Side-chain changes in a minibinder against a MYND-type domain-containing protein

Target, a MYND-type domain-containing protein from Agaricales: MSHLLLTVFVYGPNERRLEIEVRPKIPDDLRGNANGLQAWAESIIFQIGGDFKHTQNWGCEMCGKPARETNFNMASWVHLAEPRMVVYIHQICKASGNTCHRKLEMQQVATNSMVGLPPTPPMRLPKPAGSKFPLSSSCRGCMRDETGKKGHKMSRCGGCKLVSHTCQKNDWGRHKKFCKMVESVNWVGWD

Starting minibinder, 82 residues: DDDLDEDEDEDAEERVLRVIPAAMPEIGDPDDLVPFLQRMIRRLRDMLDFHFLDDRQRRIVEFALILLIALKKMFEEEARRR

Folding the sequences together gives this model.
């Protein structure tokens, strides 16, 4: 039991999705501590959640308008000899309370009810203070809306081939740890 | 207690048949129905491939997939006739 198998799906419109395998190393002091392992895994997701969001010019899964918010839904089996977690990330156009968020919540409730699973509250990345959620199309490093608009050049990280940057040098110190964890990236339904 | 006949081991097929029709009116717009079914099919396929499922859970997801795929095809045919 040395690494968590973390499978991440990112959904956008028109059957487009991203499939990612990430293998974060489990802290040695969490061996045999299922609750501690669960809390740690959730903290990892919050630390690297932006690296899954800021990867492409995402539209909202429900309406196709530019995406700003992500909704996280998680399933975990941290008690296994080889612990695993699956995270479903939905790209959504704007803050909670709109029709698109309601459609997503209805789908999640229906899916869970059908297979006999309890409902889970949605998890979301923190909103930056005093601002709106950054465009998912924006640079992962600076997260300014200007970088996510037409006419701005961005490149994908050469290491993980996932996140998009206009300011990769400035973000490398933060991103390097996550970049090393990425084992595979599969862009499904993209050309 | 009003549910003296309630079975704690509710048949999984009965649960699927109850839940799907209950969720459909909440969609509201008929143009959203096929996309809703498609997204549920996608999630259930990902569960089969990536979740740790026991045999009972696997059978429930497989049954739900068969039903959802049939419903999606039915509504796609209905839409083409319009």
């Amino acid at each position: 039991m040395s690494h968590l198998l973390l499978t991440v799906f990112v959904y956008g419109p028109n059957e487009r999705r991203l499939e990612i395998e990430v293998r974060p190393k489990i802290p040695d002091d969490l061996r045999g501590n299922a609750n501690g392992l669960q809390a740690w895994a959730e903290s990892i997701i919050f630390q690297i959640g932006g690296d899954f969001k800021h990867t492409q010019n995402w539209g909202c899964e429900m309406c196709g308008k530019p995406a700003r918010e992500t909704n996280f839904n998680m399933a975990s089996w941290v008690h296994l000899a080889e612990p695993r977690m699956v995270v479903y990330i939905h790209q959504i156009c704007k803050a909670s309370g709109n029709t698109c968020h309601r459609k997503l919540e209805m789908q999640q409730v229906a899916t869970n009810s059908m297979v006999g699973l309890p409902p889970t509250p949605p998890m979301r990345l923190p909103k930056p203070a005093g601002s709106k959620f950054p465009l998912s199309s924006s640079c992962r490093g600076c997260m300014r809306d200007e970088t996510g608009k037409k006419g701005h050049k961005m490149s994908r990280c050469g290491g993980c081939k996932l996140v998009s940057h206009t300011c990769q040098k400035n973000d490398w110190g933060r991103h390097k740890k996550f970049c090393k964890m990425v084992e595979s990236v599969n862009w499904v339904g993209w050309d | 207690d009003d549910d003296l006949d309630e079975d704690e081991d509710e048949d999984a097929e009965e649960r699927v048949l109850r839940v799907i029709p209950a969720a459909m009116p909440e969609i509201g717009d008929p143009d959203d129905l096929v996309p809703f079914l498609q997204r549920m099919i996608r999630r259930l396929r990902d569960m089969l491939d990536f979740h740790f499922l026991d045999d009972r859970q696997r059978r429930i997801v497989e049954f739900a997939l068969i039903l959802l795929i049939a419903l999606k095809k039915m509504f796609e045919e209905e839409a083409r006739r319009r």

The site included a target helix bearing M106, Q107, A110, T111 and M114, and strands bearing F9, Y11, W77 and Y88. Binder helix 2 lay against the target helix, helix 3 reached both surfaces, and the following loop met W77 and Y88 on the strands. Structures and outcomes alike were computed rather than measured, with each change judged from its predicted interface. Each step altered the template, meaning the best design up to that point.

When H51L was put into the binder, predicted affinity fell sharply. The loop histidine had rested against target W77, V86 and Y88 and hydrogen-bonded to Y88. Leucine cannot make that bond, a possible cause, but the variant could not be placed reliably enough to read its contacts.

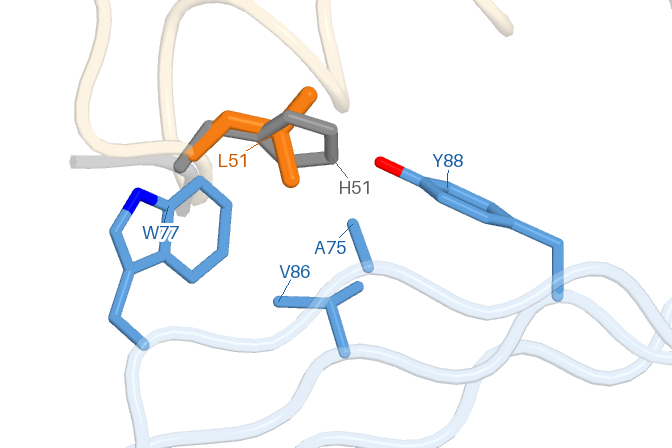
H51L beside target A75, W77, V86 and Y88, with the old side chain gray, the new one orange and target residues blue. These views use one predicted model apiece and draw its polar contacts as dashes; the description keeps to bonds found in a majority of the models.

The V19M variant's predicted affinity was maintained. On helix 2, valine had touched target A110, S113 and M114, whereas methionine reached only the latter two. Binder R15 also lost its hydrogen bond to the target S113 backbone. The longer, flexible side chain appeared tolerable, but the template kept valine.

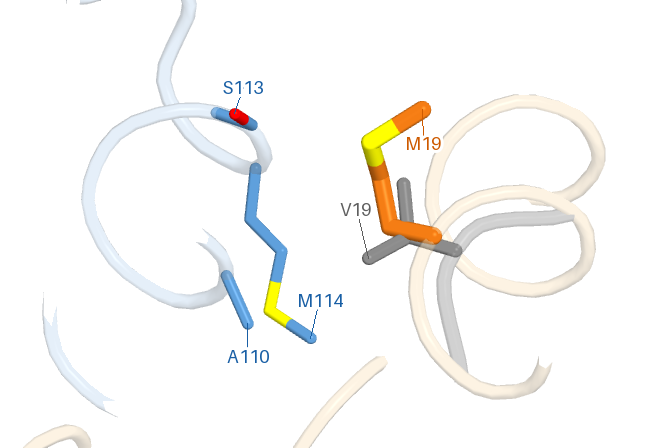
V19M with target A110, S113 and M114.

If tested, H51F was expected to come out behind the template. Phenylalanine kept the histidine's packing partners and added target A75 and L117, while binder L44 and Q57 gained contacts elsewhere. The hydrogen bond to target Y88 disappeared, suggesting that extra nonpolar contact could not replace it.

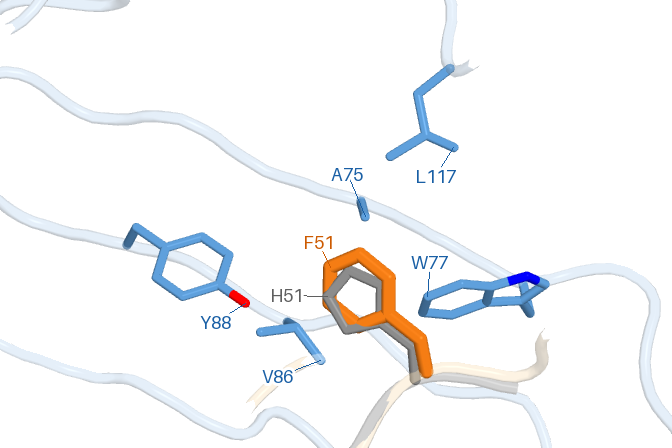
H51F among target A75, W77, V86, Y88 and L117.

The E26R change spared modelled affinity but was not adopted. Both side chains lay against target M106 from helix 2, and binder I27 now joined them. Since reversing the charge mattered little, this contact probably relied on the carbon portion of the side chain.

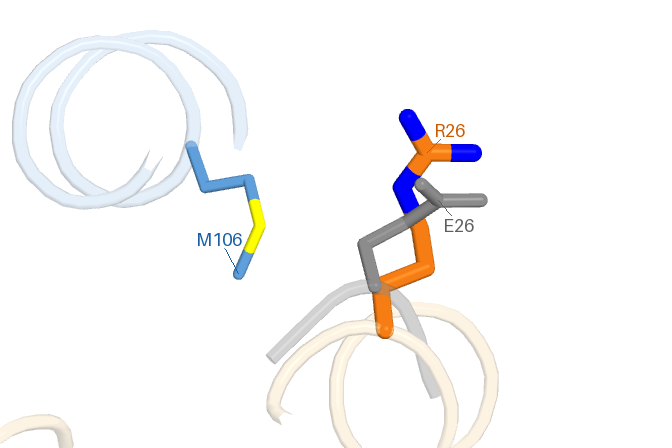
E26R next to target M106.

With I20L in the binder, predicted affinity held. Isoleucine on helix 2 had pressed against target M114, which leucine only grazed. Close packing from this position seemed dispensable, and the template stayed as it was.

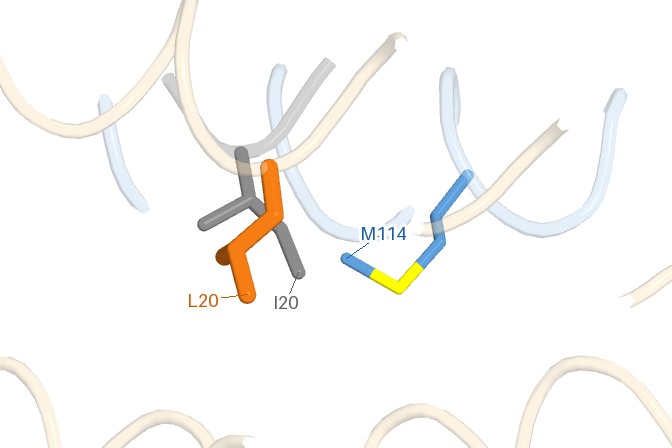
I20L next to target M114.

The P21G variant's computed affinity increased, and it became the template. Neither residue made lasting contact with the target, but binder F36, M40 and Q57 gained contacts with target M106, T111 and V115, respectively. Proline constrains the backbone and lacks the amide hydrogen used in helical bonding, so removing it from helix 2 may have let the binder settle more closely.

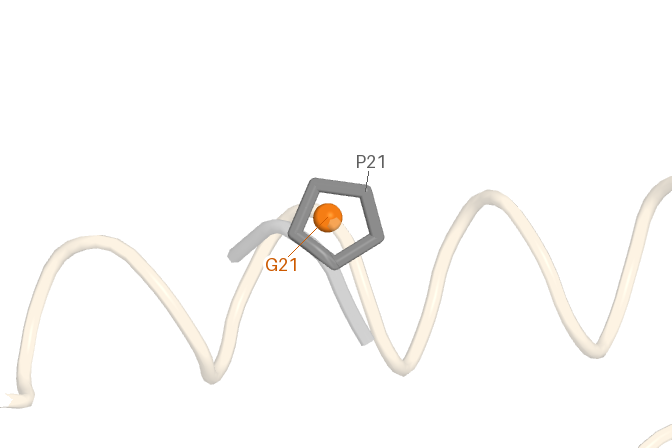
P21G, with no target residue near enough to be drawn.

F52P was expected to come out level with the new template and was not kept. Proline lost the loop's backbone hydrogen bond to target W77, but still touched W77 and L80 and also reached target R84. Neither that bond nor an aromatic ring appeared essential here.

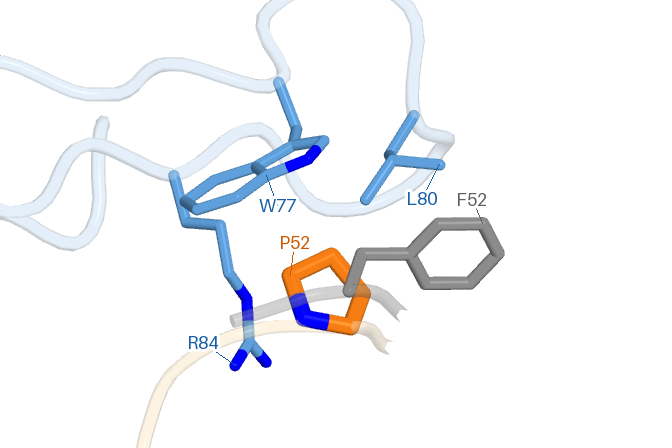
F52P with target W77, L80 and R84.

The R42T change left predicted affinity about the same. Arginine on helix 3 had lain against target Y11 and R17 and formed a salt bridge with target E15. The shorter threonine merely brushed Y11 and R17. Relief of the repulsion between the two arginines may have offset the lost bridge. The template retained R42.

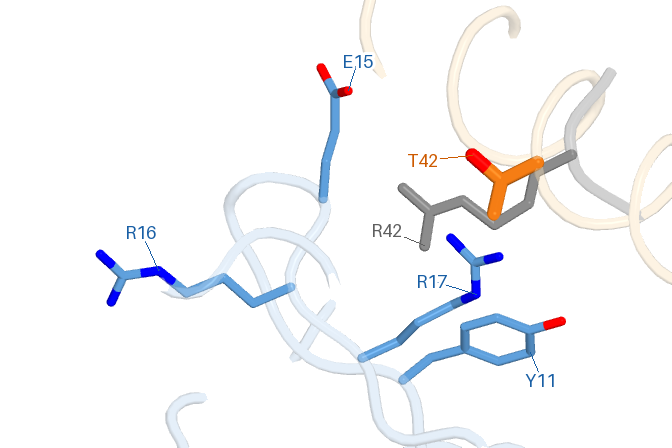
R42T with target Y11, E15, R16 and R17.

When Q38R went into helix 3, modelled affinity held. Glutamine had touched target E15, and arginine kept that contact while adding salt bridges to target E15 and D191. Such pairs often gain little because they compete with water, which might explain this step. The change was not carried forward.

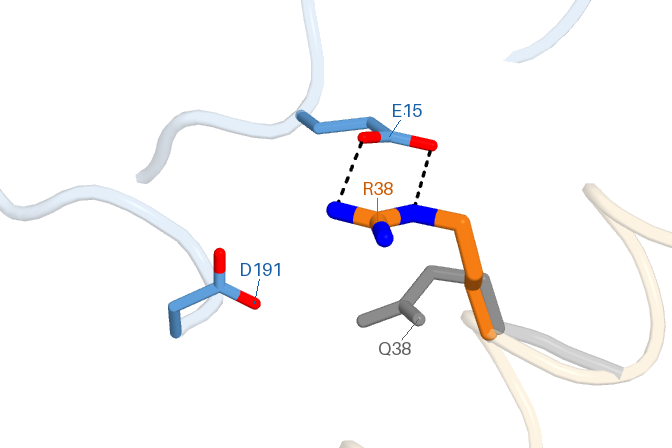
Q38R with target E15 and D191.

The F36Y variant's predicted affinity decreased. The helix 3 ring exchanged its contact with target M106 for one with Q107. Binder Q57 lost target V115, and binder I60 and A64 lost target M114. Accommodating the added hydroxyl may have disturbed packing along the target helix.

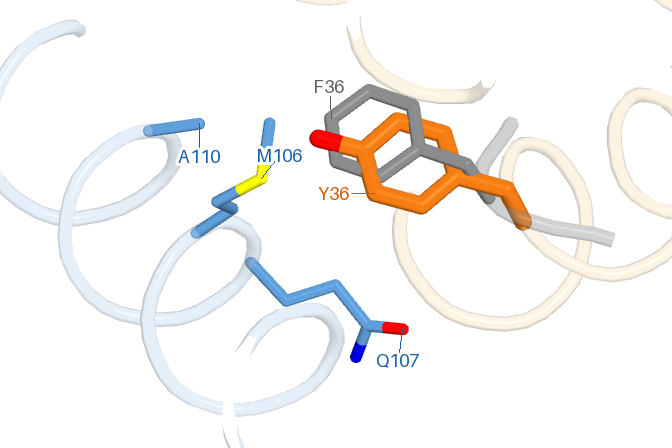
F36Y with target M106, Q107 and A110.

If tested, F52V was expected to match the template. Valine preserved the backbone hydrogen bond to target W77 and the packing against W77 and L80, and added target R84. As with proline, a smaller nonpolar residue seemed sufficient but no better, so phenylalanine stayed.

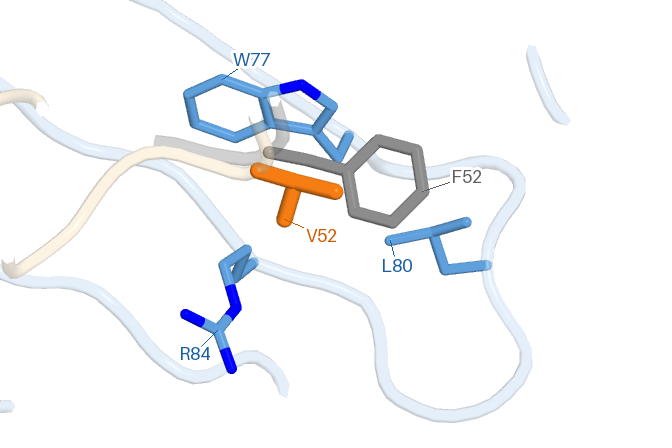
F52V with target W77, L80 and R84.

The R15A change spared predicted affinity. Arginine on helix 2 had leaned on target M114 and hydrogen-bonded to its backbone, while alanine made no persistent contact. Those interactions appeared dispensable in this template, although arginine was retained.

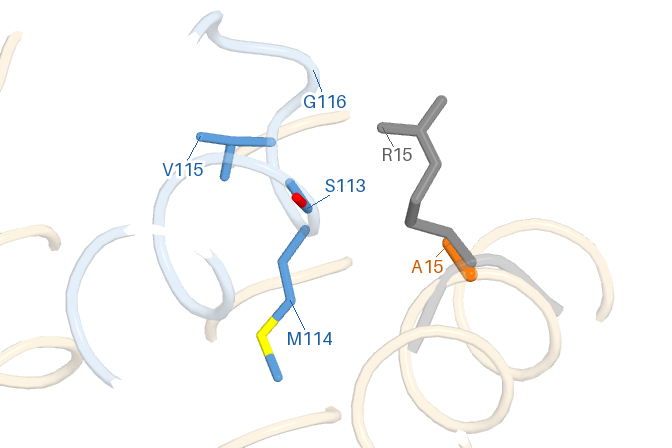
R15A near target S113, M114, V115 and G116.

When V19F was introduced, computed affinity fell. Of valine's target partners, A110, S113 and M114, phenylalanine kept only S113, and binder I20 also lost M114. Given that flexible methionine had been tolerated, the rigid, bulky ring probably fitted poorly against the target helix.

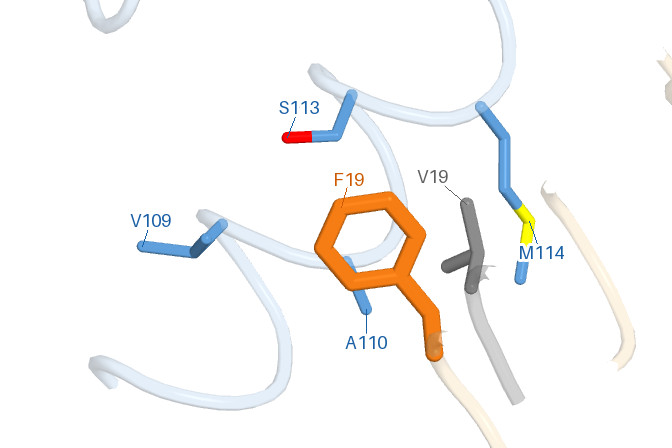
V19F with target V109, A110, S113 and M114.

The F36R variant's modelled affinity decreased. Phenylalanine had rested on target M106, but arginine found no stable partner. Binder R15, M40 and Q57 also lost packing against target M114, A110 and V115, respectively. Together with the tyrosine result, this suggested that the position favored a wholly nonpolar side chain.

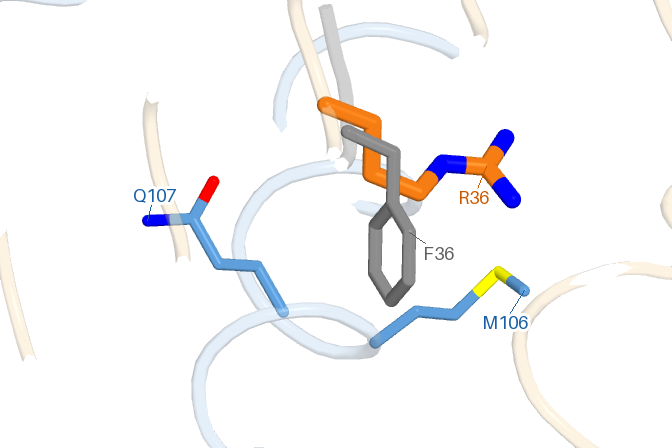
F36R near target M106 and Q107.

H51Q was expected to finish level with the template and was not adopted. Glutamine lost target V86 but still touched W77 and Y88 and kept the hydrogen bond to Y88, amid gains and losses elsewhere. Unlike leucine and phenylalanine, it shares histidine's capacity for side-chain hydrogen bonding, which supported the inference that this bond mattered.

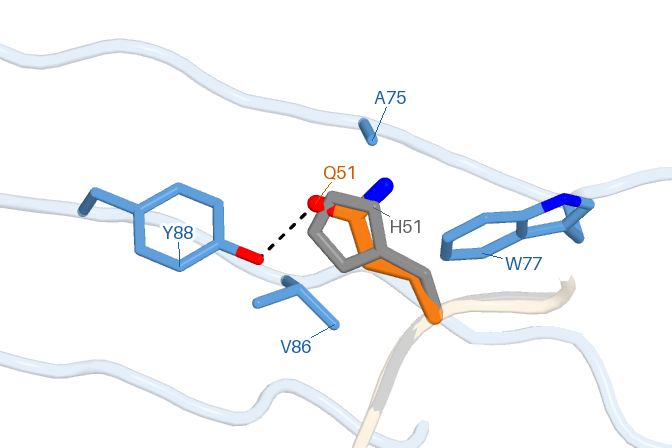
H51Q among target A75, W77, V86 and Y88.

The M40S change boosted predicted affinity and joined P21G in the template. Methionine on helix 3 had contacted target Q107, A110, T111 and M114. Serine stayed against T111 and hydrogen-bonded to both Q107 and T111. Binder F36 gained target A110 and a backbone hydrogen bond to Q107, although binder M47 and Q57 lost target V115. A small hydroxyl side chain plausibly suited the two polar partners and left room for the neighboring ring.

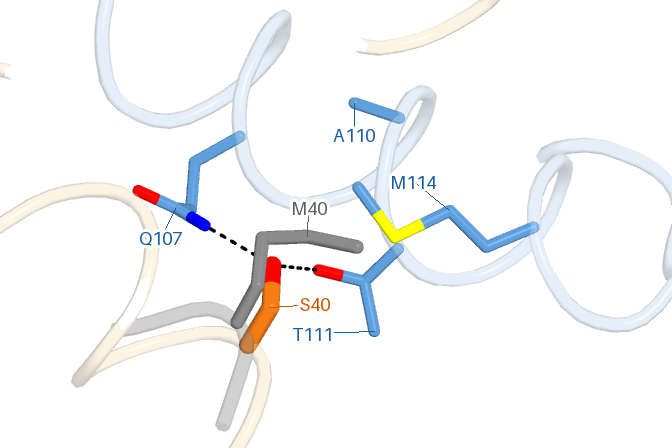
M40S with target Q107, A110, T111 and M114.

When R15S was put into this template, predicted affinity fell. Arginine had packed against target S113 and M114 and hydrogen-bonded to the M114 backbone, whereas serine only skimmed both residues. These losses did not fully explain the result, since alanine had been tolerated earlier. Serine's weaker preference for helices, or the altered template, may have contributed.

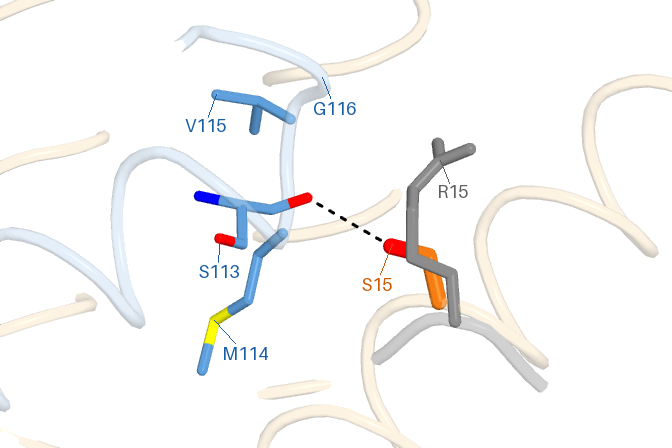
R15S near target S113, M114, V115 and G116.

The best design was P21G+M40S, which had a confidently modelled interface and was predicted to bind far better than the start.

Final sequence: DDDLDEDEDEDAEERVLRVIGAAMPEIGDPDDLVPFLQRSIRRLRDMLDFHFLDDRQRRIVEFALILLIALKKMFEEEARRR

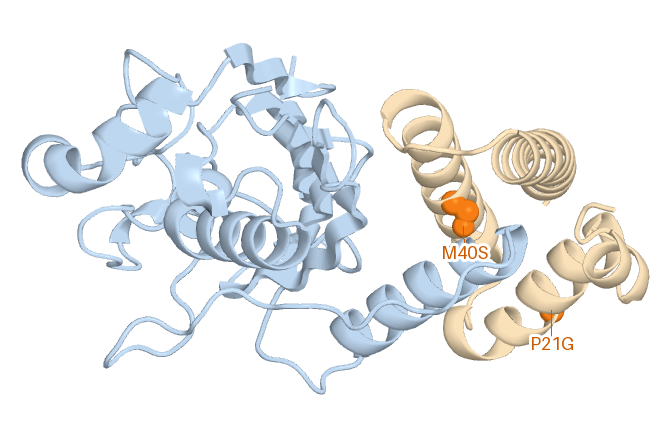
The whole final complex, with the target pale blue, the binder pale orange and the changes P21G+M40S as orange spheres.

Against the target helix, the predictions favored nonpolar packing beside a small polar residue. Binder F36 covered target M106, A110 and M114, binder V19 sat against A110 and M114, and binder S40 hydrogen-bonded to target Q107 and T111. On the strands, they favored histidine or glutamine at binder position 51, able to bond to target Y88. Away from direct contact, glycine was preferred to proline at binder position 21. Binder R39, R43, D46 and F50 also lined the interface, but were never varied.

The predictions disfavored leucine or phenylalanine at binder position 51, tyrosine or arginine at 36, a bulky ring at 19 and serine at 15. Positions 20, 26, 38, 42 and 52 accepted the replacements tried, and added salt bridges from position 38 brought no predicted gain.